Client: How does a helical binder grip a surface that mixes exposed backbone and small nonpolar patches with charges of both signs? My target is a type II toxin-antitoxin system HicA family toxin from Cyanophyceae.

Target sequence: MPKKIRELKAILLKAGFICEPGKGSHTKWSHPLLLGKLTLSGQDGADAKPYQEKDVTMALKTLVKRKSEEGIE

Starting minibinder: QLFPEMTPETVARAVRAARRSRSAKLRRLARIMDRFDRHYPKQKAMARSPEDREAFRIYLEGMLRNYRLVFRRAAQLLDEEERRGGGGGQ

Here is the predicted structure of the unmutated complex.
Amino acid sequence: MPKKIRELKAILLKAGFICEPGKGSHTKWSHPLLLGKLTLSGQDGADAKPYQEKDVTMALKTLVKRKSEEGIE
Amino acid sequence: QLFPEMTPETVARAVRAARRSRSAKLRRLARIMDRFDRHYPKQKAMARSPEDREAFRIYLEGMLRNYRLVFRRAAQLLDEEERRGGGGGQ
């Protein structure tokens, strides 16, 4: 039922986010259209926690809003 | 049409023109394109394993799609700027 961490990473990659390694199992995710960074923790095969799925969903929503504001749809 | 297609040369020209524009929106689009340019080498450098290379391929497809959209918008606005500046002359 929950997505795996690797599935969240694939979603971010398809949207054009850049992955940078962080401390431990953490990865940092940025997008040229966004000012903030998203952090994901956990091994690729681990189940994502609800807040991680929500963080990804919110980042994608923010990206859509930014594209609309810039007129790049 | 100042920027008929996306090439390294037309992108460089568009970024330079957008960076110098009086339009805050064009200057912002130039900064976004600069961020894409800075992020690409970092992501490419991390593609060492077959799995990392596949991840890079997926990233590249998404990145290029977004980059084209930003470039097209900037080119559009630059064309509009040129038409306004030249539209009244006789």

Consultant: It needs shape and polarity to match together. Here the binder's second and third helices lie across target helices, strands and loops. The structures and outcomes are all predictions, with no measured affinities behind them. Each step mutates the best binder so far, which I call the baseline.

Client: Start with L to V at position 69, in the third helix. The leucine rests against target E73.

Consultant: That is a poorer predicted binder. Valine touches target I72 and E73, but binder N66 and R73 lose hydrogen bonds. Its shorter, branched shape may shift the helix.

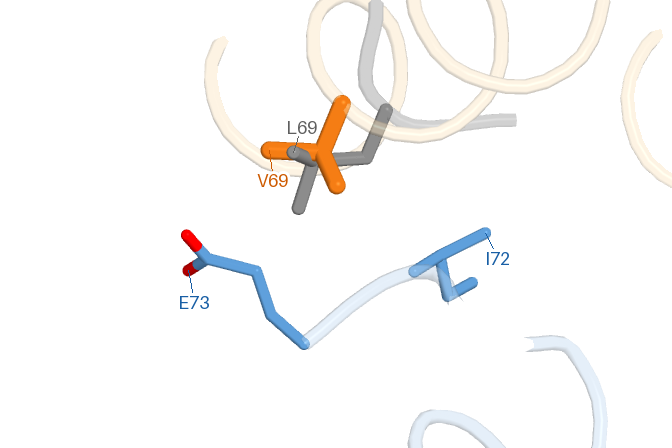
L to V at position 69 near target I72 and E73, with the old side chain gray, the new one orange and target residues blue. Only one of the repeated predictions is pictured each time, with dashes for its possible hydrogen bonds; the text goes by what most predictions agree on, which may be fewer bonds.

Client: What about I to M at position 32 with F to V at position 36? Both second-helix residues contact target P32, and the isoleucine also meets L33.

Consultant: The pair is far inferior by the score, and no reliable binding arrangement emerges. Nonpolar packing around the proline probably suffers, though I cannot separate the mutations.

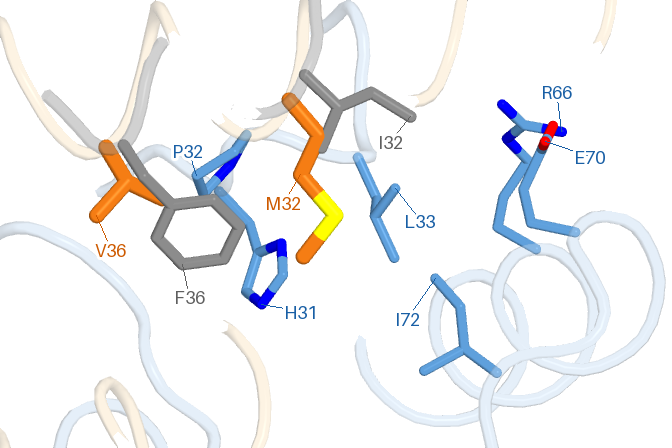
I to M at position 32 and F to V at position 36, near target P32, L33 and E70.

Client: Next, Q to M at position 43 with N to D at position 66. The glutamine hydrogen-bonds to target C19's backbone, and the asparagine to target H31, K67 and A15's backbone.

Consultant: Together they are computed to be favorable and enter the baseline. Binder M43 packs against target I18, while binder D66 keeps the H31 bond and forms a salt bridge with target K67. Nonpolar contact and charge pairing may outweigh the lost backbone bonds, but either mutation could be responsible.

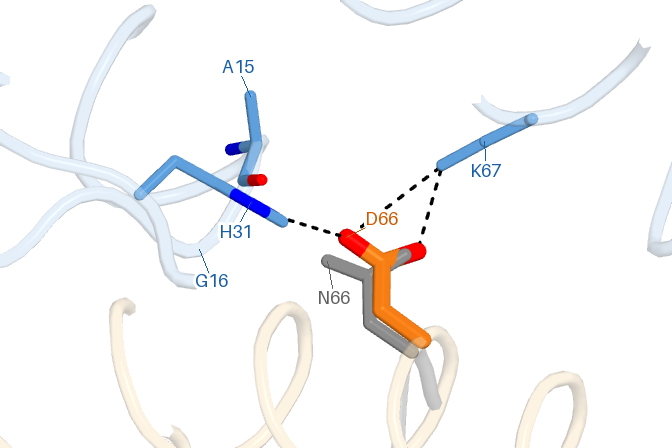
N to D at position 66, beside target A15, H31 and K67.

Client: And F to A at position 36 with K to N at position 42? The phenylalanine covers target P32; the lysine touches target I18 and pairs with E20.

Consultant: This is strongly unfavorable in the computation, leaving the placement uncertain. Removing a ring and a positive charge together could cost both packing and a salt bridge.

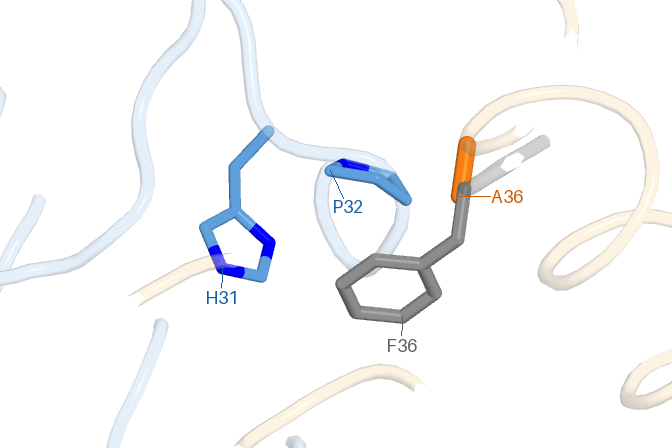
F to A at position 36, near target H31 and P32.

Client: Take H to F at position 39, where the second-helix histidine sits against target I18, H31 and P32.

Consultant: The result is a much poorer predicted binder, with no dependable pose. Phenylalanine is larger and lacks histidine's polar nitrogens, so size or polarity may be the obstacle.

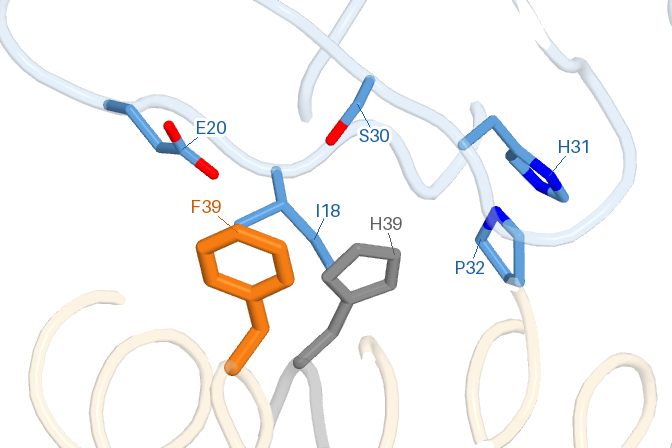
H to F at position 39, among target I18, S30, H31 and P32.

Client: Suppose we combine M to Q at position 43 with L to E at position 69. The methionine contacts target I18, and the leucine grazes target I72 and E73.

Consultant: That step is inferior by the score. Glutamine still meets I18, and glutamate touches I72 but sits near the negative E73. Repulsion could contribute, as could a more polar partner for I18.

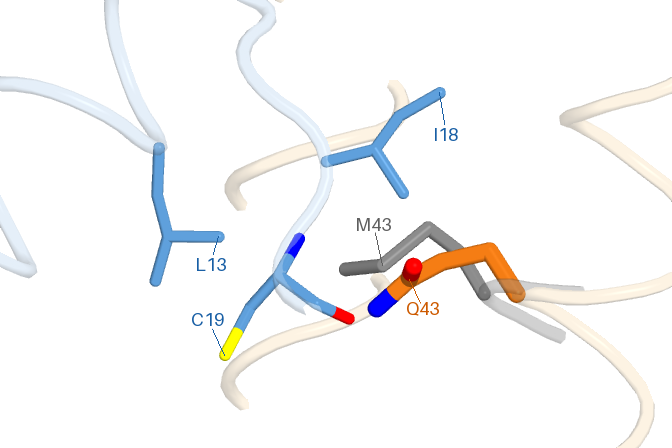
M to Q at position 43, near target L13, I18 and C19.

Client: How does M to F at position 43 fare, again replacing the methionine against target I18?

Consultant: It is computed to be unfavorable. The ring reaches target L13 as well as I18, while binder K42 loses its I18 contact. Flexible methionine may fit this space more easily than a rigid ring.

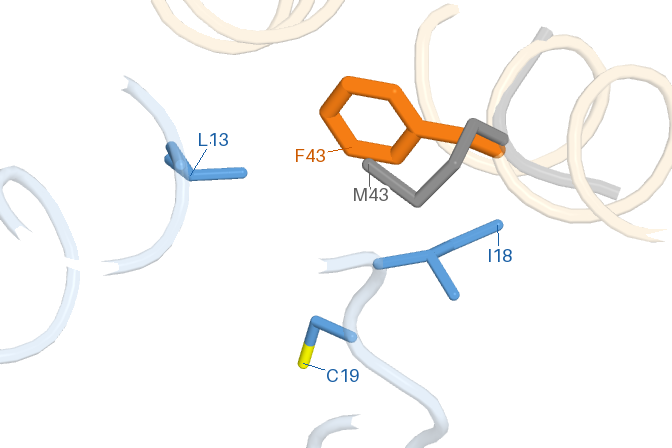
M to F at position 43, near target L13, I18 and C19.

Client: Now M to R at position 46, farther along the second helix. This methionine only brushes target C19.

Consultant: Arginine is far superior by the score and joins the baseline. It lies against target P21, and binder Y59 regains a contact with target I18. Its long chain can cover the proline while its charged tip stays solvated, which may explain part of the gain.

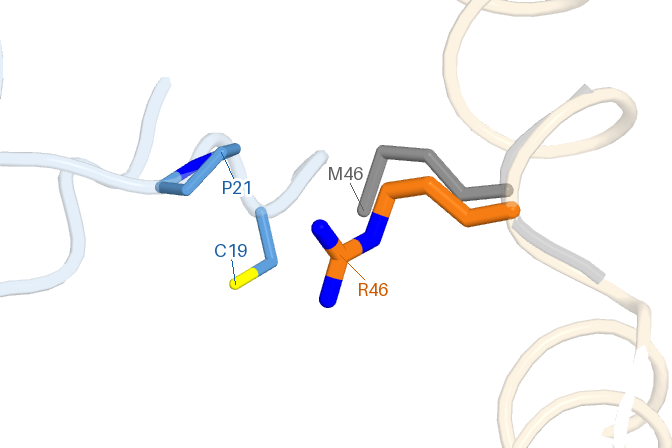
M to R at position 46, beside target C19 and P21.

Client: What does F to I at position 36 do? The ring currently rests on target P32.

Consultant: It gives a far poorer predicted binder. Isoleucine still touches P32, but binder R28 and L29 lose their packing with target E70, and binder H39 with target S30. Since valine and alanine also appeared in unfavorable pairs, I infer that the broad ring helps seat this helix.

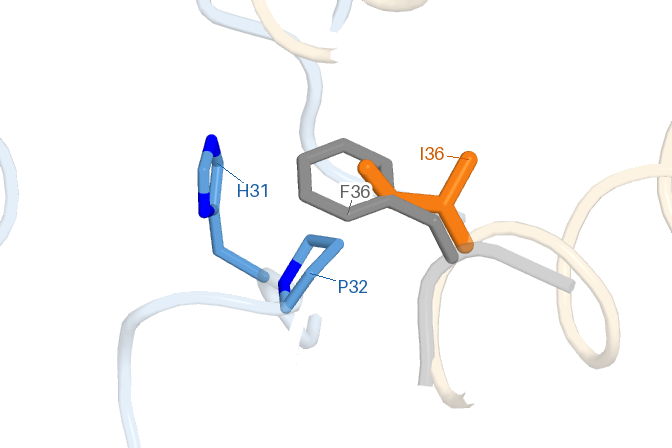
F to I at position 36, near target H31 and P32.

Client: Consider D to G at position 52, in the third helix. The aspartate has no persistent target contact.

Consultant: The mutation is inferior by the score. Glycine makes no lasting contact either, so the interface offers little explanation. Its flexibility may destabilize the helix.

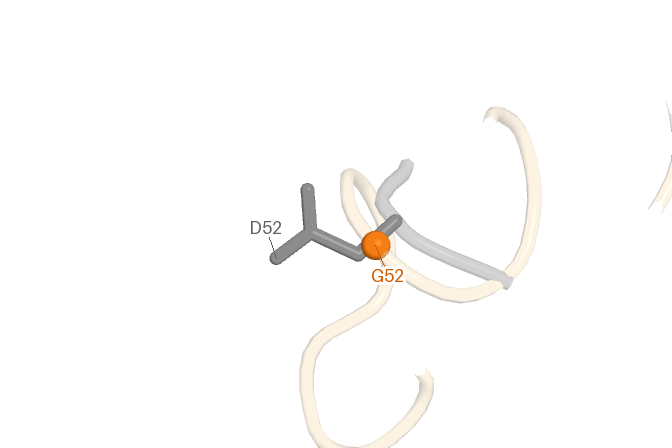
D to G at position 52, with no target residue close enough to draw.

Client: And I to L at position 58? That third-helix isoleucine packs against target L13 and K14.

Consultant: Leucine makes a better predicted binder, so the baseline takes it. It keeps both contacts and adds target A10. Branching farther from the backbone probably suits this patch, and leucine also favors helices.

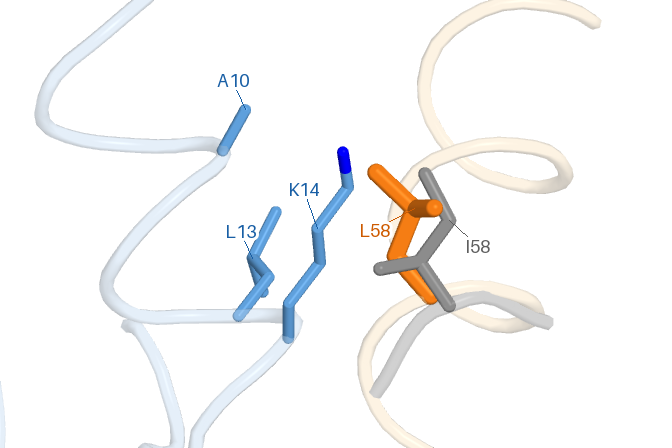
I to L at position 58, against target A10, L13 and K14.

Client: Try Y to F at position 59 with R to Q at position 65. The tyrosine lies on target G16 and F17, and the arginine skims target K14.

Consultant: The pair is computed to be very unfavorable. Phenylalanine contacts target F17 and I18, glutamine has no steady partner, and binder H39 loses target S30, H31 and P32. The tyrosine hydroxyl may help position the interface, but this step doesn't isolate it.

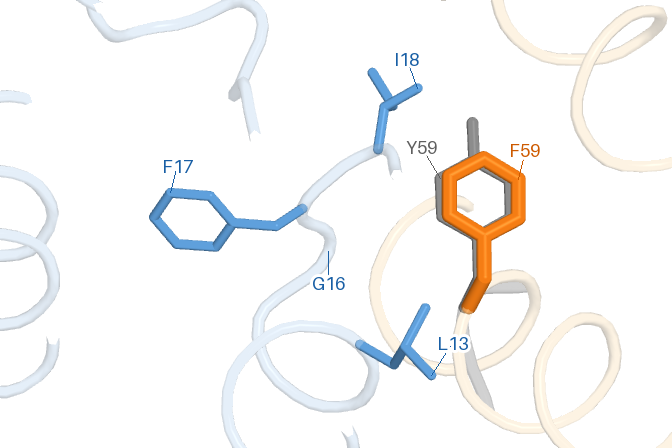
Y to F at position 59, near target G16, F17 and I18.

Client: What about K to M at position 25? This second-helix lysine makes only glancing contact with target E69 and E70.

Consultant: By the score it is far inferior, and no trustworthy pose is found. Such faint original contacts don't explain so large a drop.

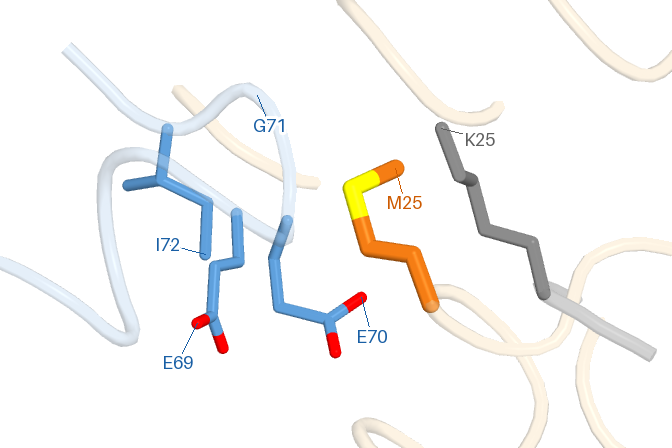
K to M at position 25, with the variant laid onto the earlier design's pose near target E69 and E70.

Client: Then K to E at position 25, replacing that same lysine beside target E69 and E70?

Consultant: The score is essentially unchanged, and the baseline keeps lysine. Glutamate sits near target E70 despite their like charges, so positive charge seems unnecessary. Perhaps this position just needs a hydrophilic residue.

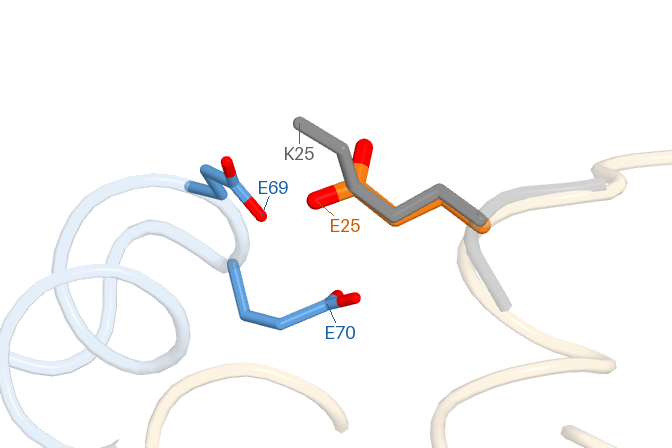
K to E at position 25, near target E69 and E70.

Client: How about G to H at position 62? The third-helix glycine lightly touches target K14 and G16.

Consultant: That is a much poorer predicted binder. Histidine hydrogen-bonds to K14's backbone and packs against target A15 and G16, yet binder R28 and H39 lose contacts. The added bulk probably wedges the surfaces apart.

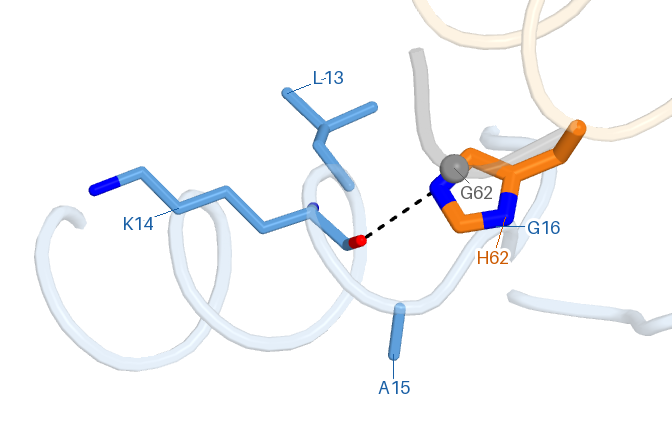
G to H at position 62, beside target K14, A15 and G16.

Client: And R to T at position 35 with M to Q at position 63? The arginine packs on target P32 and hydrogen-bonds to its backbone; the methionine grazes target G16.

Consultant: These are computed to be highly unfavorable. Threonine touches P32 without the bond, glutamine still grazes G16, and binder R28, I32 and H39 lose contacts. Losing the backbone bond may loosen the helix, though the glutamine could also contribute.

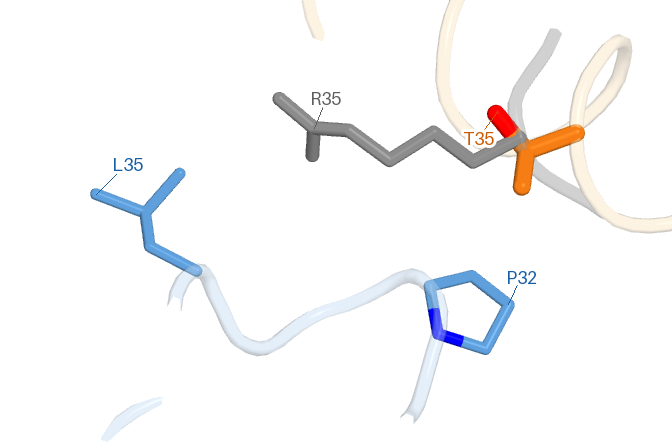
R to T at position 35, near target P32 and L35.

Client: Which design comes out on top?

Consultant: The one carrying Q to M at position 43, M to R at position 46, I to L at position 58 and N to D at position 66. It is far superior to the start by the score, with a confidently predicted interface in which binder R46 is modelled hydrogen-bonding to target C19's backbone.

Final sequence: QLFPEMTPETVARAVRAARRSRSAKLRRLARIMDRFDRHYPKMKARARSPEDREAFRLYLEGMLRDYRLVFRRAAQLLDEEERRGGGGGQ

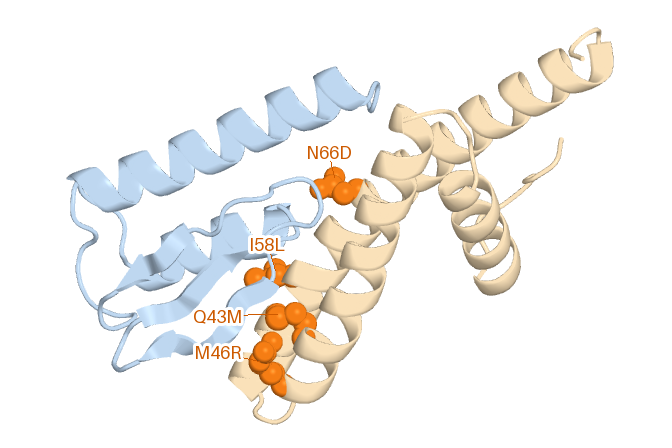
The final complex, with the target pale blue, the binder pale orange and side chains that differ from the start as orange spheres.

Client: So what does this target want?

Consultant: The predictions favor surrounding target P32 with the binder's nonpolar I32, aromatic F36, compact polar H39 and backbone-bonding R35. The clearest evidence is for F36 and H39, which were mutated alone. They also favor flexible, nonpolar binder M43 against target I18, long binder R46 near target C19 and P21, and binder L58 against target A10, L13 and K14.

Binder Y59 covers target G16 and F17, and binder L69 meets target I72 and E73. Salt bridges join binder R28, K42 and D66 to target E70, E20 and K67 respectively, though none was tested alone.

In the binder, the predictions argue against bulk at position 62, smaller aliphatic residues at 36, phenylalanine at 39 or 43, valine at 69, methionine at 25 and glycine at 52. A new local contact can come at the expense of the wider fit.